The starting design is an antibody Fv modelled against a methanol dehydrogenase-like protein, cytochrome cL, from Pseudomonadota. Every structure here is a prediction, and every effect on binding is judged from those predictions rather than measured.

Target sequence: MAYKVVDGSKVDANTFQGWKTWRALACERCHGAQQQGMVGPSLVEAFKTLDKNEFHRTVFGGRVDKGMPDFSSSQMMQKNWENLYAYLKGRSDGQIKPGDLQSIDAK

Starting design: VH: QVQLVQSGAEVVKPGASVKVSCKASGYTITDSIIHWVRQAPGQGLEWIGSIIPILERRNYAQKFQGRATLTVDTSISTAYMELSRLRSDDTAVYYCTRENLTSDNLKIVWGKGTTVTVSS VL: DIVMTQTPLSLSVTPGQPASISCKSSQSVTSSSGNTFFSWYLQKPGQSPQSLIYKGSNRVSGVPDRFSGSGSGTDFTLKISRVEAEDVGVYYCGQNLFFRLTFGSGTKVEIK

Predicted starting complex, target first:
Amino acid sequence: MAYKVVDGSKVDANTFQGWKTWRALACERCHGAQQQGMVGPSLVEAFKTLDKNEFHRTVFGGRVDKGMPDFSSSQMMQKNWENLYAYLKGRSDGQIKPGDLQSIDAK
Amino acid sequence: QVQLVQSGAEVVKPGASVKVSCKASGYTITDSIIHWVRQAPGQGLEWIGSIIPILERRNYAQKFQGRATLTVDTSISTAYMELSRLRSDDTAVYYCTRENLTSDNLKIVWGKGTTVTVSS
Amino acid sequence: DIVMTQTPLSLSVTPGQPASISCKSSQSVTSSSGNTFFSWYLQKPGQSPQSLIYKGSNRVSGVPDRFSGSGSGTDFTLKISRVEAEDVGVYYCGQNLFFRLTFGSGTKVEIK
Repeated sequence: MAYKVVDGSKVDANTFQGWKTWRALACERCHGAQQQGMVGPSLVEAFKTLDKNEFHRTVFGGRVDKGMPDFSSSQMMQKNWENLYAYLKGRSDGQIKPGDLQSIDAK
Repeated sequence: QVQLVQSGAEVVKPGASVKVSCKASGYTITDSIIHWVRQAPGQGLEWIGSIIPILERRNYAQKFQGRATLTVDTSISTAYMELSRLRSDDTAVYYCTRENLTSDNLKIVWGKGTTVTVSS
Repeated sequence: DIVMTQTPLSLSVTPGQPASISCKSSQSVTSSSGNTFFSWYLQKPGQSPQSLIYKGSNRVSGVPDRFSGSGSGTDFTLKISRVEAEDVGVYYCGQNLFFRLTFGSGTKVEIK
């Protein structure tokens, strides 16, 4: 599994960084706050078939002609794209609930 | 360094149109949201509309629907705002602004403004 | 559109004293994921507006630390801990939650 989750809202440290990346890059402006889709497609649906390699191609310039920005110059995306994938996969699988998350390692 | 360079002052007659340009340097215009805002003498800030080049989307304030047209030429990194059927109360300073879609920084950067005077 | 209500409309301050400006939005500009799409701008006399605070509380680089932004959801405050002569101008709040931008009516700050 790309992620570990407890009670739908406590996730491993990498997946927690993925959720922070989702927020920081304001992906909700196009995909909706719960990834349900808006001007951009539903990610909870897309990730049912979108694998990690295709996600990488998508965020790094593969969908500019479809309206998805090229994040190649984003240091945050370069650093965290795998963490973002893990978060979105967990959302699409129905294992991670919408809303605020905590790290499993939080005290 | 992000900079927005706007075209020079315009004096136009009522009923005419004006087209203001906004050239971007230090960033790719396709990953931007460009807003246009005006300020009449002694008045506050009034949003005209926005253009999001990568989404091919334009949004207009209701007051400007049908009079304002926002375009972009990505080959020269330049956004344009055209306002038609000008009236004396369209006299204002017109600003372009930019947000970056691919940054964690949601800061808005402002151009210096273009004065448009509508005079009979 | 989201309406921004700014108070007071003007403020006359003795140099070195604090100032506080309030802005309320007609609906939350803090998303369910915690992003705050709210900014403060300053327009000094004869100049274009400039960003002071973004994301509700983040100072733009070069803005003195006597400026602070606070709040979330619908209620926001800009504080200037010690007003200086260079702080004179009109302060605007604004939201950029979606692809639309709306502003408060402005607060004119001047020195007594």

Residues are numbered sequentially along each chain. HC and LC mark the antibody's heavy and light chains, and residues without a prefix belong to the target.

The HC CDR-H2 loop rests on Val39, Val64, Gly67 and Pro69, while CDR-H3 touches Ala24, Pro69, Phe71 and Met76 and forms a salt bridge from HC Glu99 to Arg29. In the LC, CDR-L1 hydrogen-bonds to Arg23 and Glu28, and CDR-L3 meets Arg29 and Met38.

## Candidate 1: HC 101

The variant with arginine in place of HC Leu101, modelled in complex with the target, is seemingly a far weaker binder than the starting design. The CDR-H3 leucine packs against Pro69, whereas the variant has no reliable pose. A proline ring offers a nonpolar surface, which probably suits leucine better than a long, charged side chain.

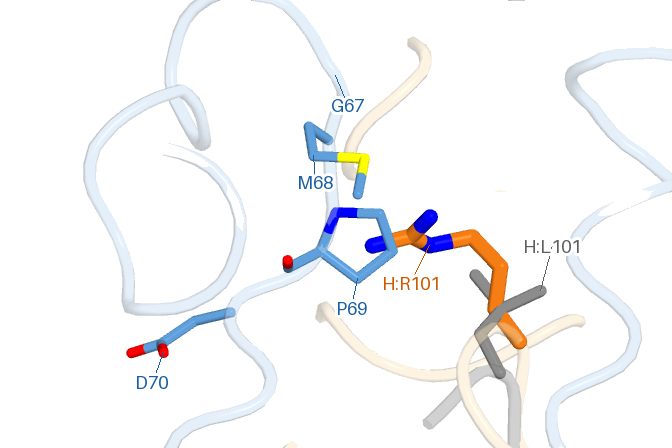
Arginine (orange) in place of HC Leu101 (gray), laid onto the earlier pose near the target's Gly67, Met68, Pro69 and Asp70 (blue). Here and below, any dashes link polar atoms that lie close in one sampled model; the description keeps to bonds found in a majority of the models.

## Candidate 2: HC 30 and 57

Due to leucine in place of both HC Thr30 and HC Arg57, the predicted interaction is severely undermined. HC Thr30 in CDR-H1 has no consistent target contact, while HC Arg57 in CDR-H2 lies against Val39. Leucine might seem a natural partner for valine, but no convincing complex emerges, and neither mutation can be singled out.

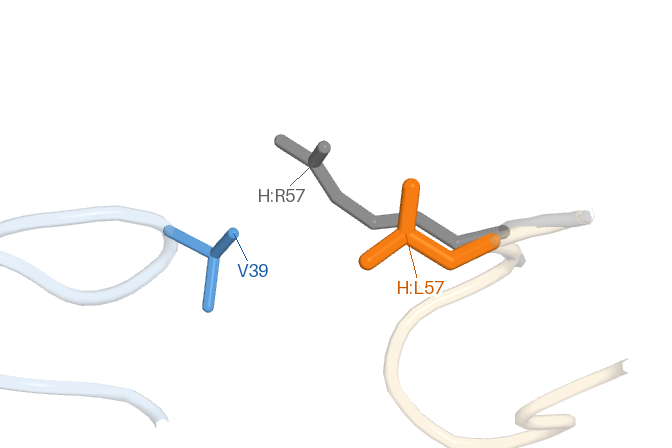
Leucine in place of HC Arg57, overlaid on the earlier pose beside Val39.

## Candidate 3: HC 102 and LC 98

With arginine in place of HC Thr102 and tyrosine in place of LC Phe98, the candidate looks, in prediction, like a much worse binder than the current lead. The CDR-H3 threonine touches Phe71; the CDR-L3 phenylalanine contacts Met38 and bonds to Arg29 through its backbone. Both mutations add polar groups beside nonpolar partners, which may be why the pose becomes uncertain.

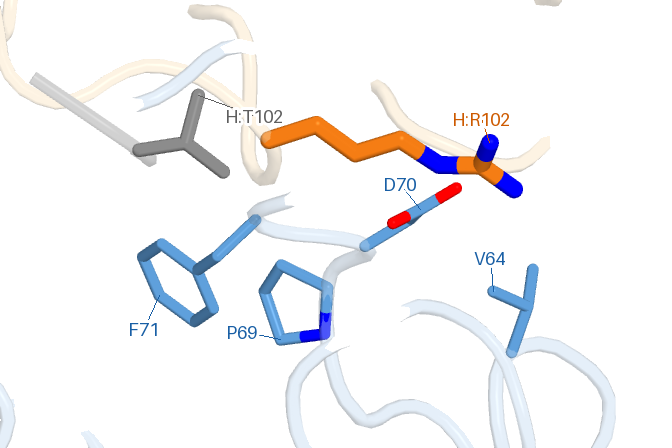
Arginine in place of HC Thr102, with Val64, Pro69, Asp70 and Phe71.

## Candidate 4: HC 30 and 57

The variant with isoleucine in place of HC Thr30 and leucine in place of HC Arg57 is, as modelled, a far weaker binder. Again it cannot be placed with confidence. Suspicion falls on the shared loss of the arginine that touches Val39, although both candidates also make HC position 30 more hydrophobic.

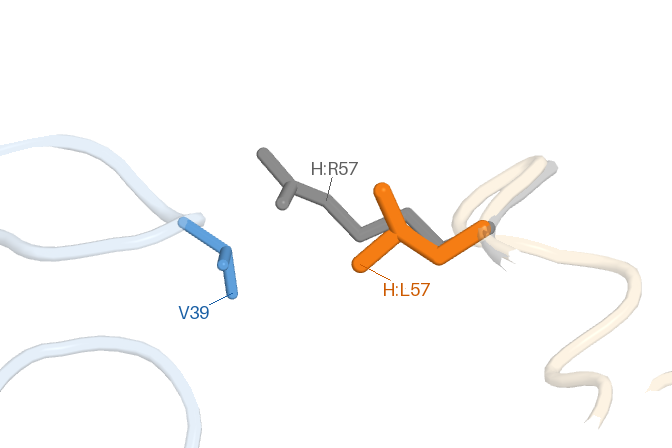
Leucine in place of HC Arg57, set on the earlier pose next to Val39.

## Candidate 5: HC 102 and LC 35

Due to phenylalanine in place of HC Thr102 and glutamate in place of LC Asn35, the computed interaction suffers badly. The CDR-L1 asparagine donates hydrogen bonds to the Arg23 backbone and to Glu28. Glutamate cannot do this and would bring negative charge near Glu28, while phenylalanine might crowd Phe71. Either could account for the lack of a dependable pose.

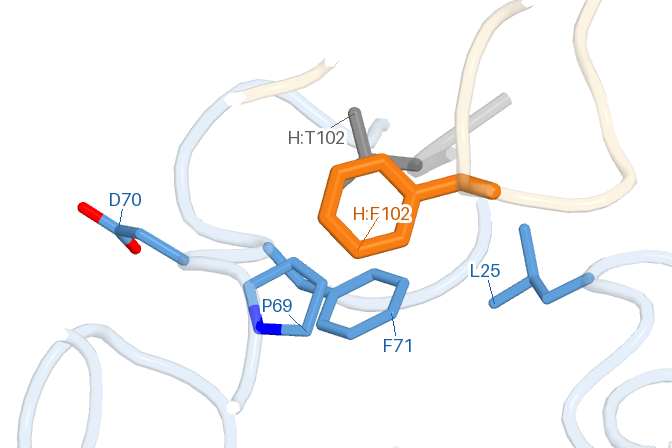
Phenylalanine in place of HC Thr102, superimposed on the earlier pose near Leu25, Pro69, Asp70 and Phe71.

## Candidate 6: LC 35

Tyrosine in place of LC Asn35 gives what looks in the model like a much worse binder than the current lead. This mutation alone leaves the pose unresolved. The compact amide reaches both Arg23 and Glu28, and a large ring with one distant hydroxyl is unlikely to reproduce that geometry.

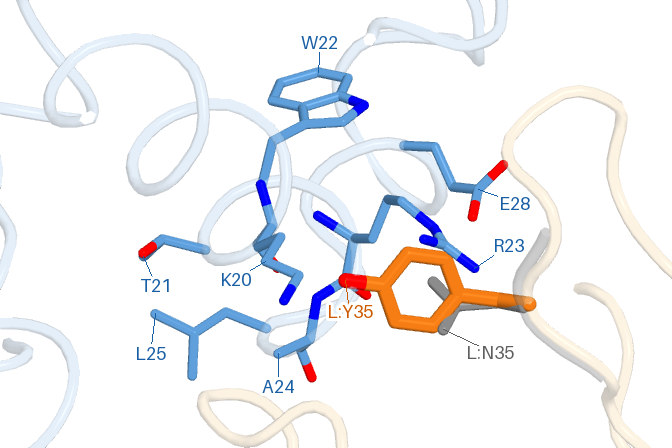
Tyrosine in place of LC Asn35, laid onto the earlier pose beside Trp22, Arg23, Ala24 and Glu28.

## Candidate 7: LC 31

The variant with threonine in place of LC Ser31, modelled with the target, is seemingly a stronger binder. The CDR-L1 serine hydrogen-bonds to Glu28; threonine keeps that bond and also packs against the same residue. Its extra methyl group plausibly adds contact while preserving the useful hydroxyl. This candidate becomes the current lead.

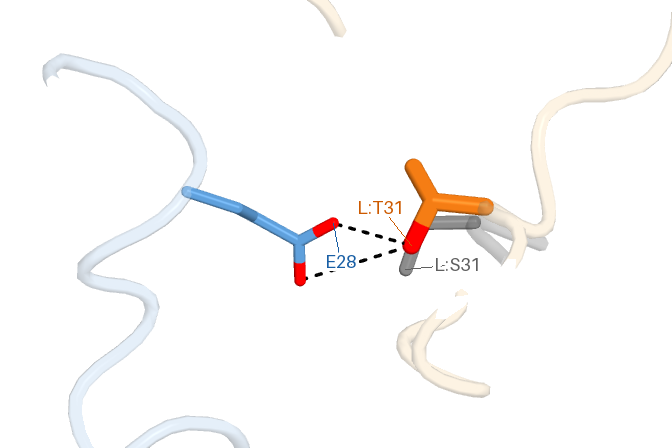
Threonine in place of LC Ser31, beside Glu28.

## Candidate 8: HC 103 and LC 98

Due to leucine in place of HC Ser103 and methionine in place of LC Phe98, the predicted interaction is greatly weakened. The CDR-H3 serine makes no lasting contact, and the phenylalanine leans on Met38. No trustworthy pose remains, perhaps because leucine needs too much room or because flexible methionine substitutes poorly for a flat ring.

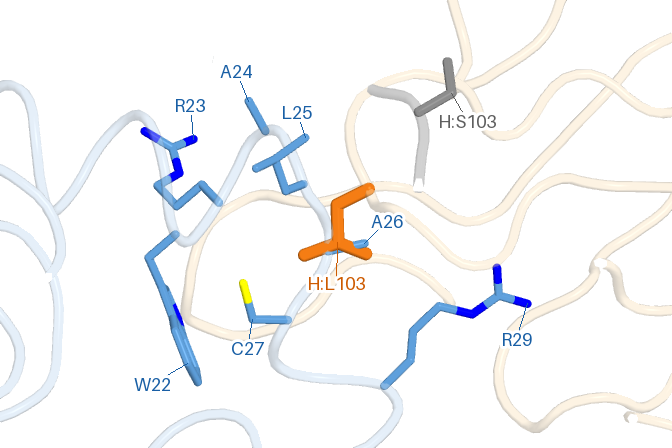
Leucine in place of HC Ser103, overlaid on the earlier pose near Arg23, Ala24, Leu25 and Ala26.

## Candidate 9: HC 99 and LC 96

With lysine in place of HC Glu99 and tryptophan in place of LC Asn96, the candidate is expected to bind far worse than the current lead. Both original residues engage Arg29, the glutamate by a salt bridge and the asparagine through its backbone. The model finds no firm placement. Charge reversal is a likely cause, though the bulky tryptophan may contribute.

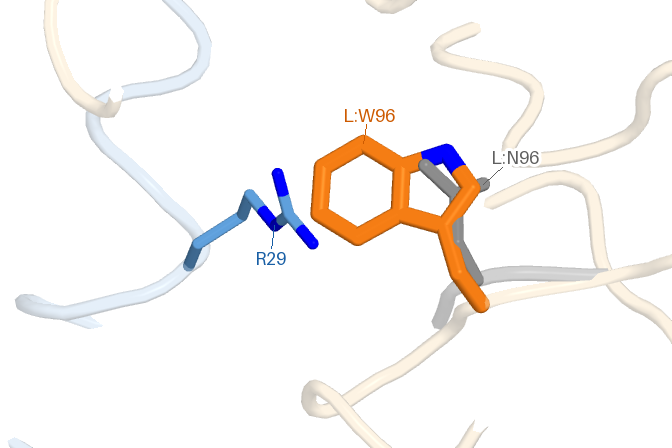
Tryptophan in place of LC Asn96, set on the earlier pose beside Arg29.

## Candidate 10: HC 102 and 106

The variant with isoleucine in place of HC Thr102 and tryptophan in place of HC Leu106 is, as modelled, a stronger binder. Isoleucine keeps the Phe71 contact, extends to Pro69 and, in this model, bonds to Ser74 through its backbone. Where leucine only grazes Ala26 and Arg29, tryptophan packs against Ala26 and hydrogen-bonds to the Ala24 backbone. LC Phe37 also picks up contact with Ala26.

Isoleucine appears suited to the nonpolar patch, while tryptophan combines a broad ring with a hydrogen-bond donor. The credit cannot be divided, and both CDR-H3 mutations pass into the new lead.

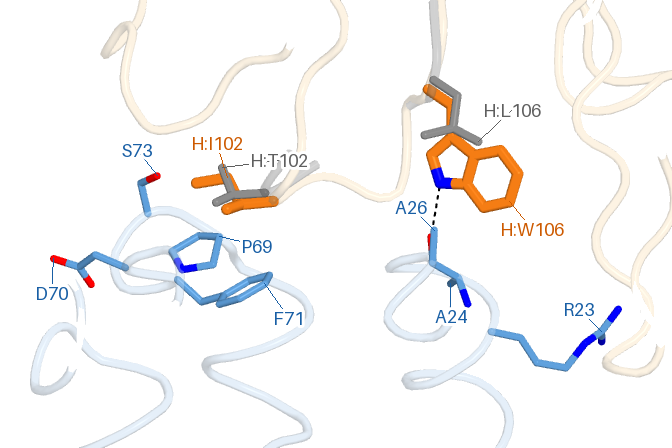
Isoleucine in place of HC Thr102 and tryptophan in place of HC Leu106, with Ala24, Ala26, Pro69 and Phe71.

## Candidate 11: LC 34 and 37

Due to proline in place of LC Gly34 and isoleucine in place of LC Phe37, the predicted interaction is reinforced. Proline retains glycine's backbone hydrogen bond to Arg23 and adds packing there. Isoleucine touches only Arg29, giving up phenylalanine's contacts with Ala26 and Glu28. Nearby, LC Ser33 trades its backbone bond to Arg23 for one to Trp19 and gains a hydrogen bond to Trp22.

Proline may stiffen CDR-L1, or the smaller isoleucine may let it settle differently. The pair is carried forward together.

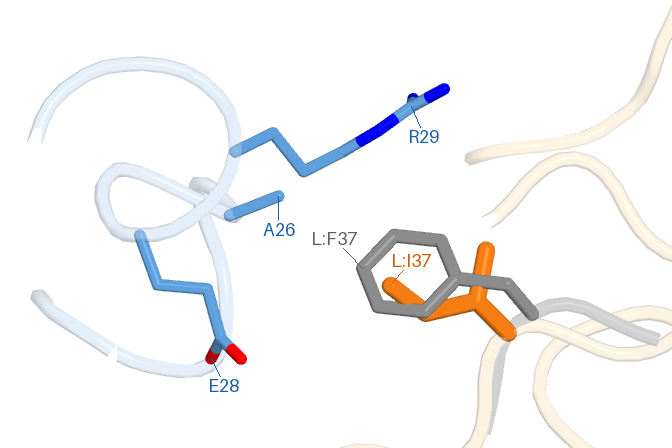
Isoleucine in place of LC Phe37, with Ala26, Glu28 and Arg29.

## Candidate 12: HC 102 and LC 33

With threonine in place of HC Ile102 and aspartate in place of LC Ser33, the computed complex suggests a much worse binder than the current lead, and its pose is doubtful. The serine bonds to Trp19, Trp22 and Glu28, and aspartate would probably repel that glutamate. Threonine is compatible with a pose in earlier leads, so aspartate is the likelier cause, though reverting may also cost the Pro69 contact.

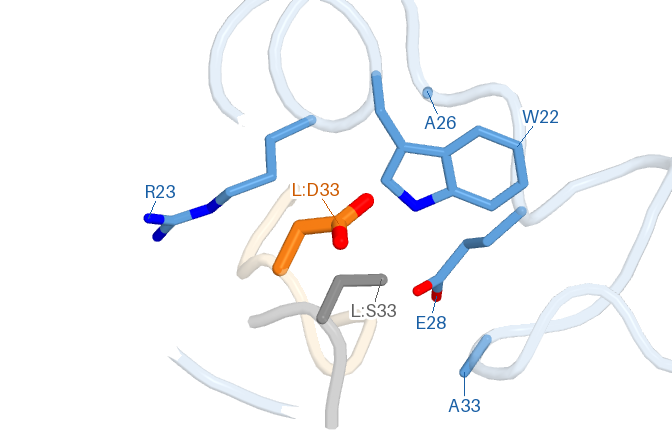
Aspartate in place of LC Ser33, with Trp22, Arg23, Ala26, Glu28 and Ala33.

## Candidate 13: HC 31 and 33

The variant with lysine in place of HC Asp31 and tyrosine in place of HC Ile33 is seemingly a far weaker binder when modelled. The original CDR-H1 residues only brush Asp70 and Arg29, respectively. Lysine could in principle pair with Asp70, yet no credible pose results. Such light contacts do not explain the loss.

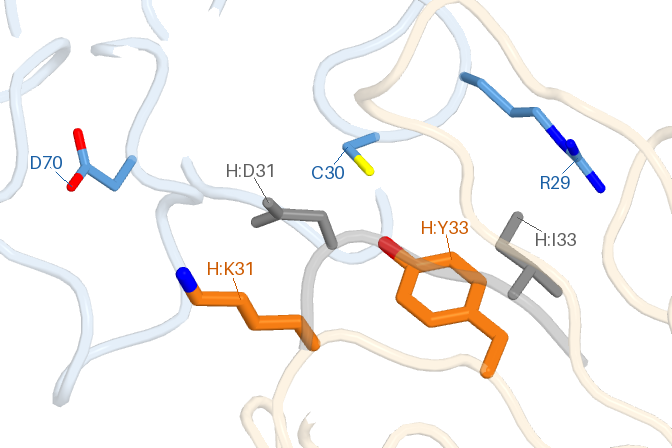
Lysine in place of HC Asp31 and tyrosine in place of HC Ile33, with Arg29, Cys30 and Asp70.

## Candidate 14: HC 103 and LC 34

Due to valine in place of HC Ser103 and glutamine in place of LC Pro34, the predicted interaction is sharply undermined. Valine loses serine's faint touch on Ala24 and Leu25. Glutamine still lies against Arg23 but lacks the backbone bond. LC Ser32 and LC Ser33 gain bonds to Glu28, and the latter packs on Arg23. However, HC Asp104 leaves Ala24 and Met76, and HC Trp106 loses its bond to Ala24. The gains in CDR-L1 apparently cannot offset a loosened CDR-H3.

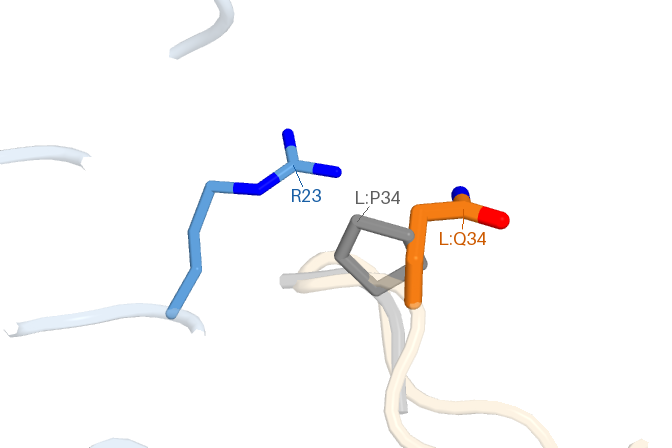
Glutamine in place of LC Pro34 beside Arg23, with the old binder laid onto the new pose.

## Candidate 15: HC 102

Arginine in place of HC Ile102 is predicted to make a much worse binder than the current lead. Packing against Pro69 and Phe71 gives way to an unsettled pose. As in candidate 3, but now without a second mutation, a long cationic side chain seems ill suited to this nonpolar patch.

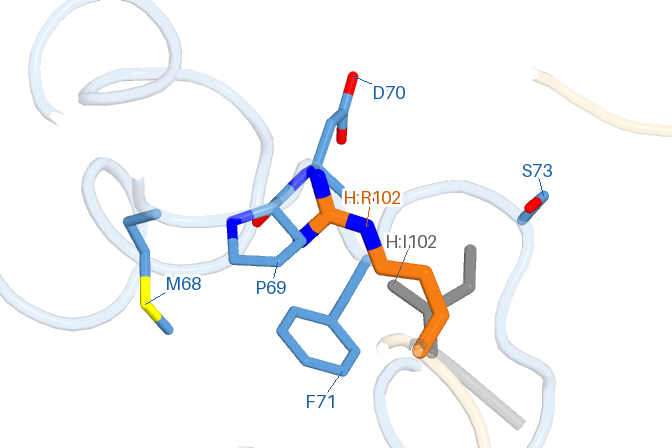
Arginine in place of HC Ile102, superimposed on the earlier pose near Pro69, Asp70 and Phe71.

## Candidate 16: LC 96

The variant with arginine in place of LC Asn96, modelled with the target, is seemingly no different as a binder. The backbone bond to Arg29 disappears, two positive charges come close, and LC Ile37 loses its contact with Arg29. These changes look unfavorable and do not explain the even outcome. The current lead stays.

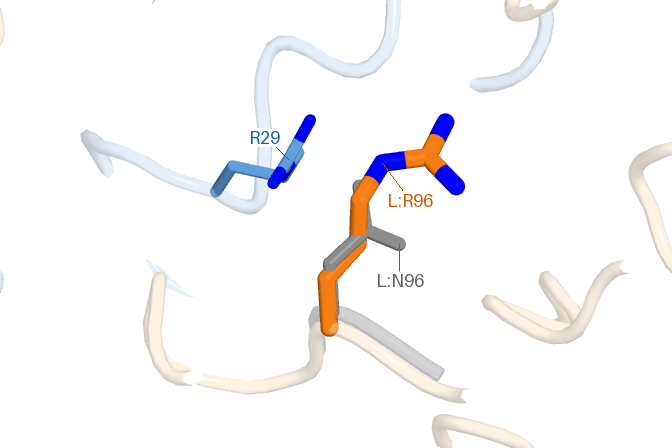
Arginine in place of LC Asn96, beside Arg29.

## The final design and the target's preferences

Candidate 11 is the best design overall, predicted to bind far better than the start and with a confidently modelled interface. It carries HC Ile102, HC Trp106, LC Thr31, LC Pro34 and LC Ile37.

Final design: VH: QVQLVQSGAEVVKPGASVKVSCKASGYTITDSIIHWVRQAPGQGLEWIGSIIPILERRNYAQKFQGRATLTVDTSISTAYMELSRLRSDDTAVYYCTRENLISDNWKIVWGKGTTVTVSS VL: DIVMTQTPLSLSVTPGQPASISCKSSQSVTTSSPNTIFSWYLQKPGQSPQSLIYKGSNRVSGVPDRFSGSGSGTDFTLKISRVEAEDVGVYYCGQNLFFRLTFGSGTKVEIK

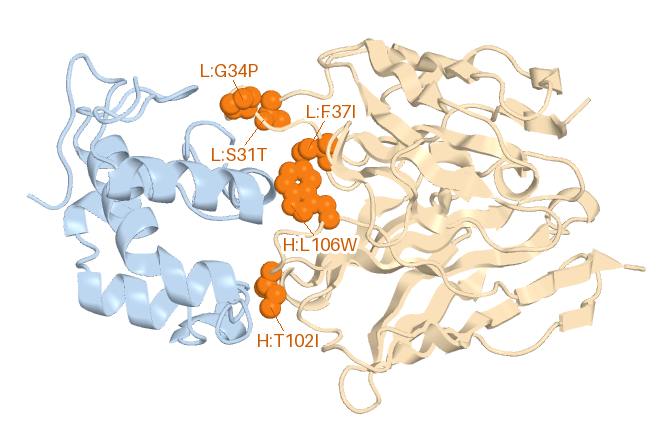
The final complex, with the target pale blue, the binder pale orange and the mutated side chains as orange spheres.

Against the helical residues Trp22, Arg23 and Glu28, the predictions favor compact, neutral hydrogen-bond donors: threonine at LC 31, serine at LC 33 and asparagine at LC 35, supported by LC Pro34 paired with LC Ile37. Around Arg29 they favor keeping the acidic HC Glu99, while LC 96 tolerates asparagine or arginine.

On the loop bearing Pro69 and Phe71, they favor aliphatic side chains, namely HC Leu101 and HC Ile102, with HC Ile54 and HC Leu55 packing nearby. The preferred design also sets HC Trp106 against Ala24 and Ala26, and retains HC Arg57 at Val39, HC Asp104 at Ala24 and Met76, and LC Phe98 at Met38.

The clearest things to avoid, each modelled alone, are arginine at HC 101 or 102 and tyrosine at LC 35. Paired mutations argue more tentatively against acids near Glu28, charge reversal at HC 99, larger hydrophobic residues at HC 103, and replacing HC Arg57 or LC Phe98.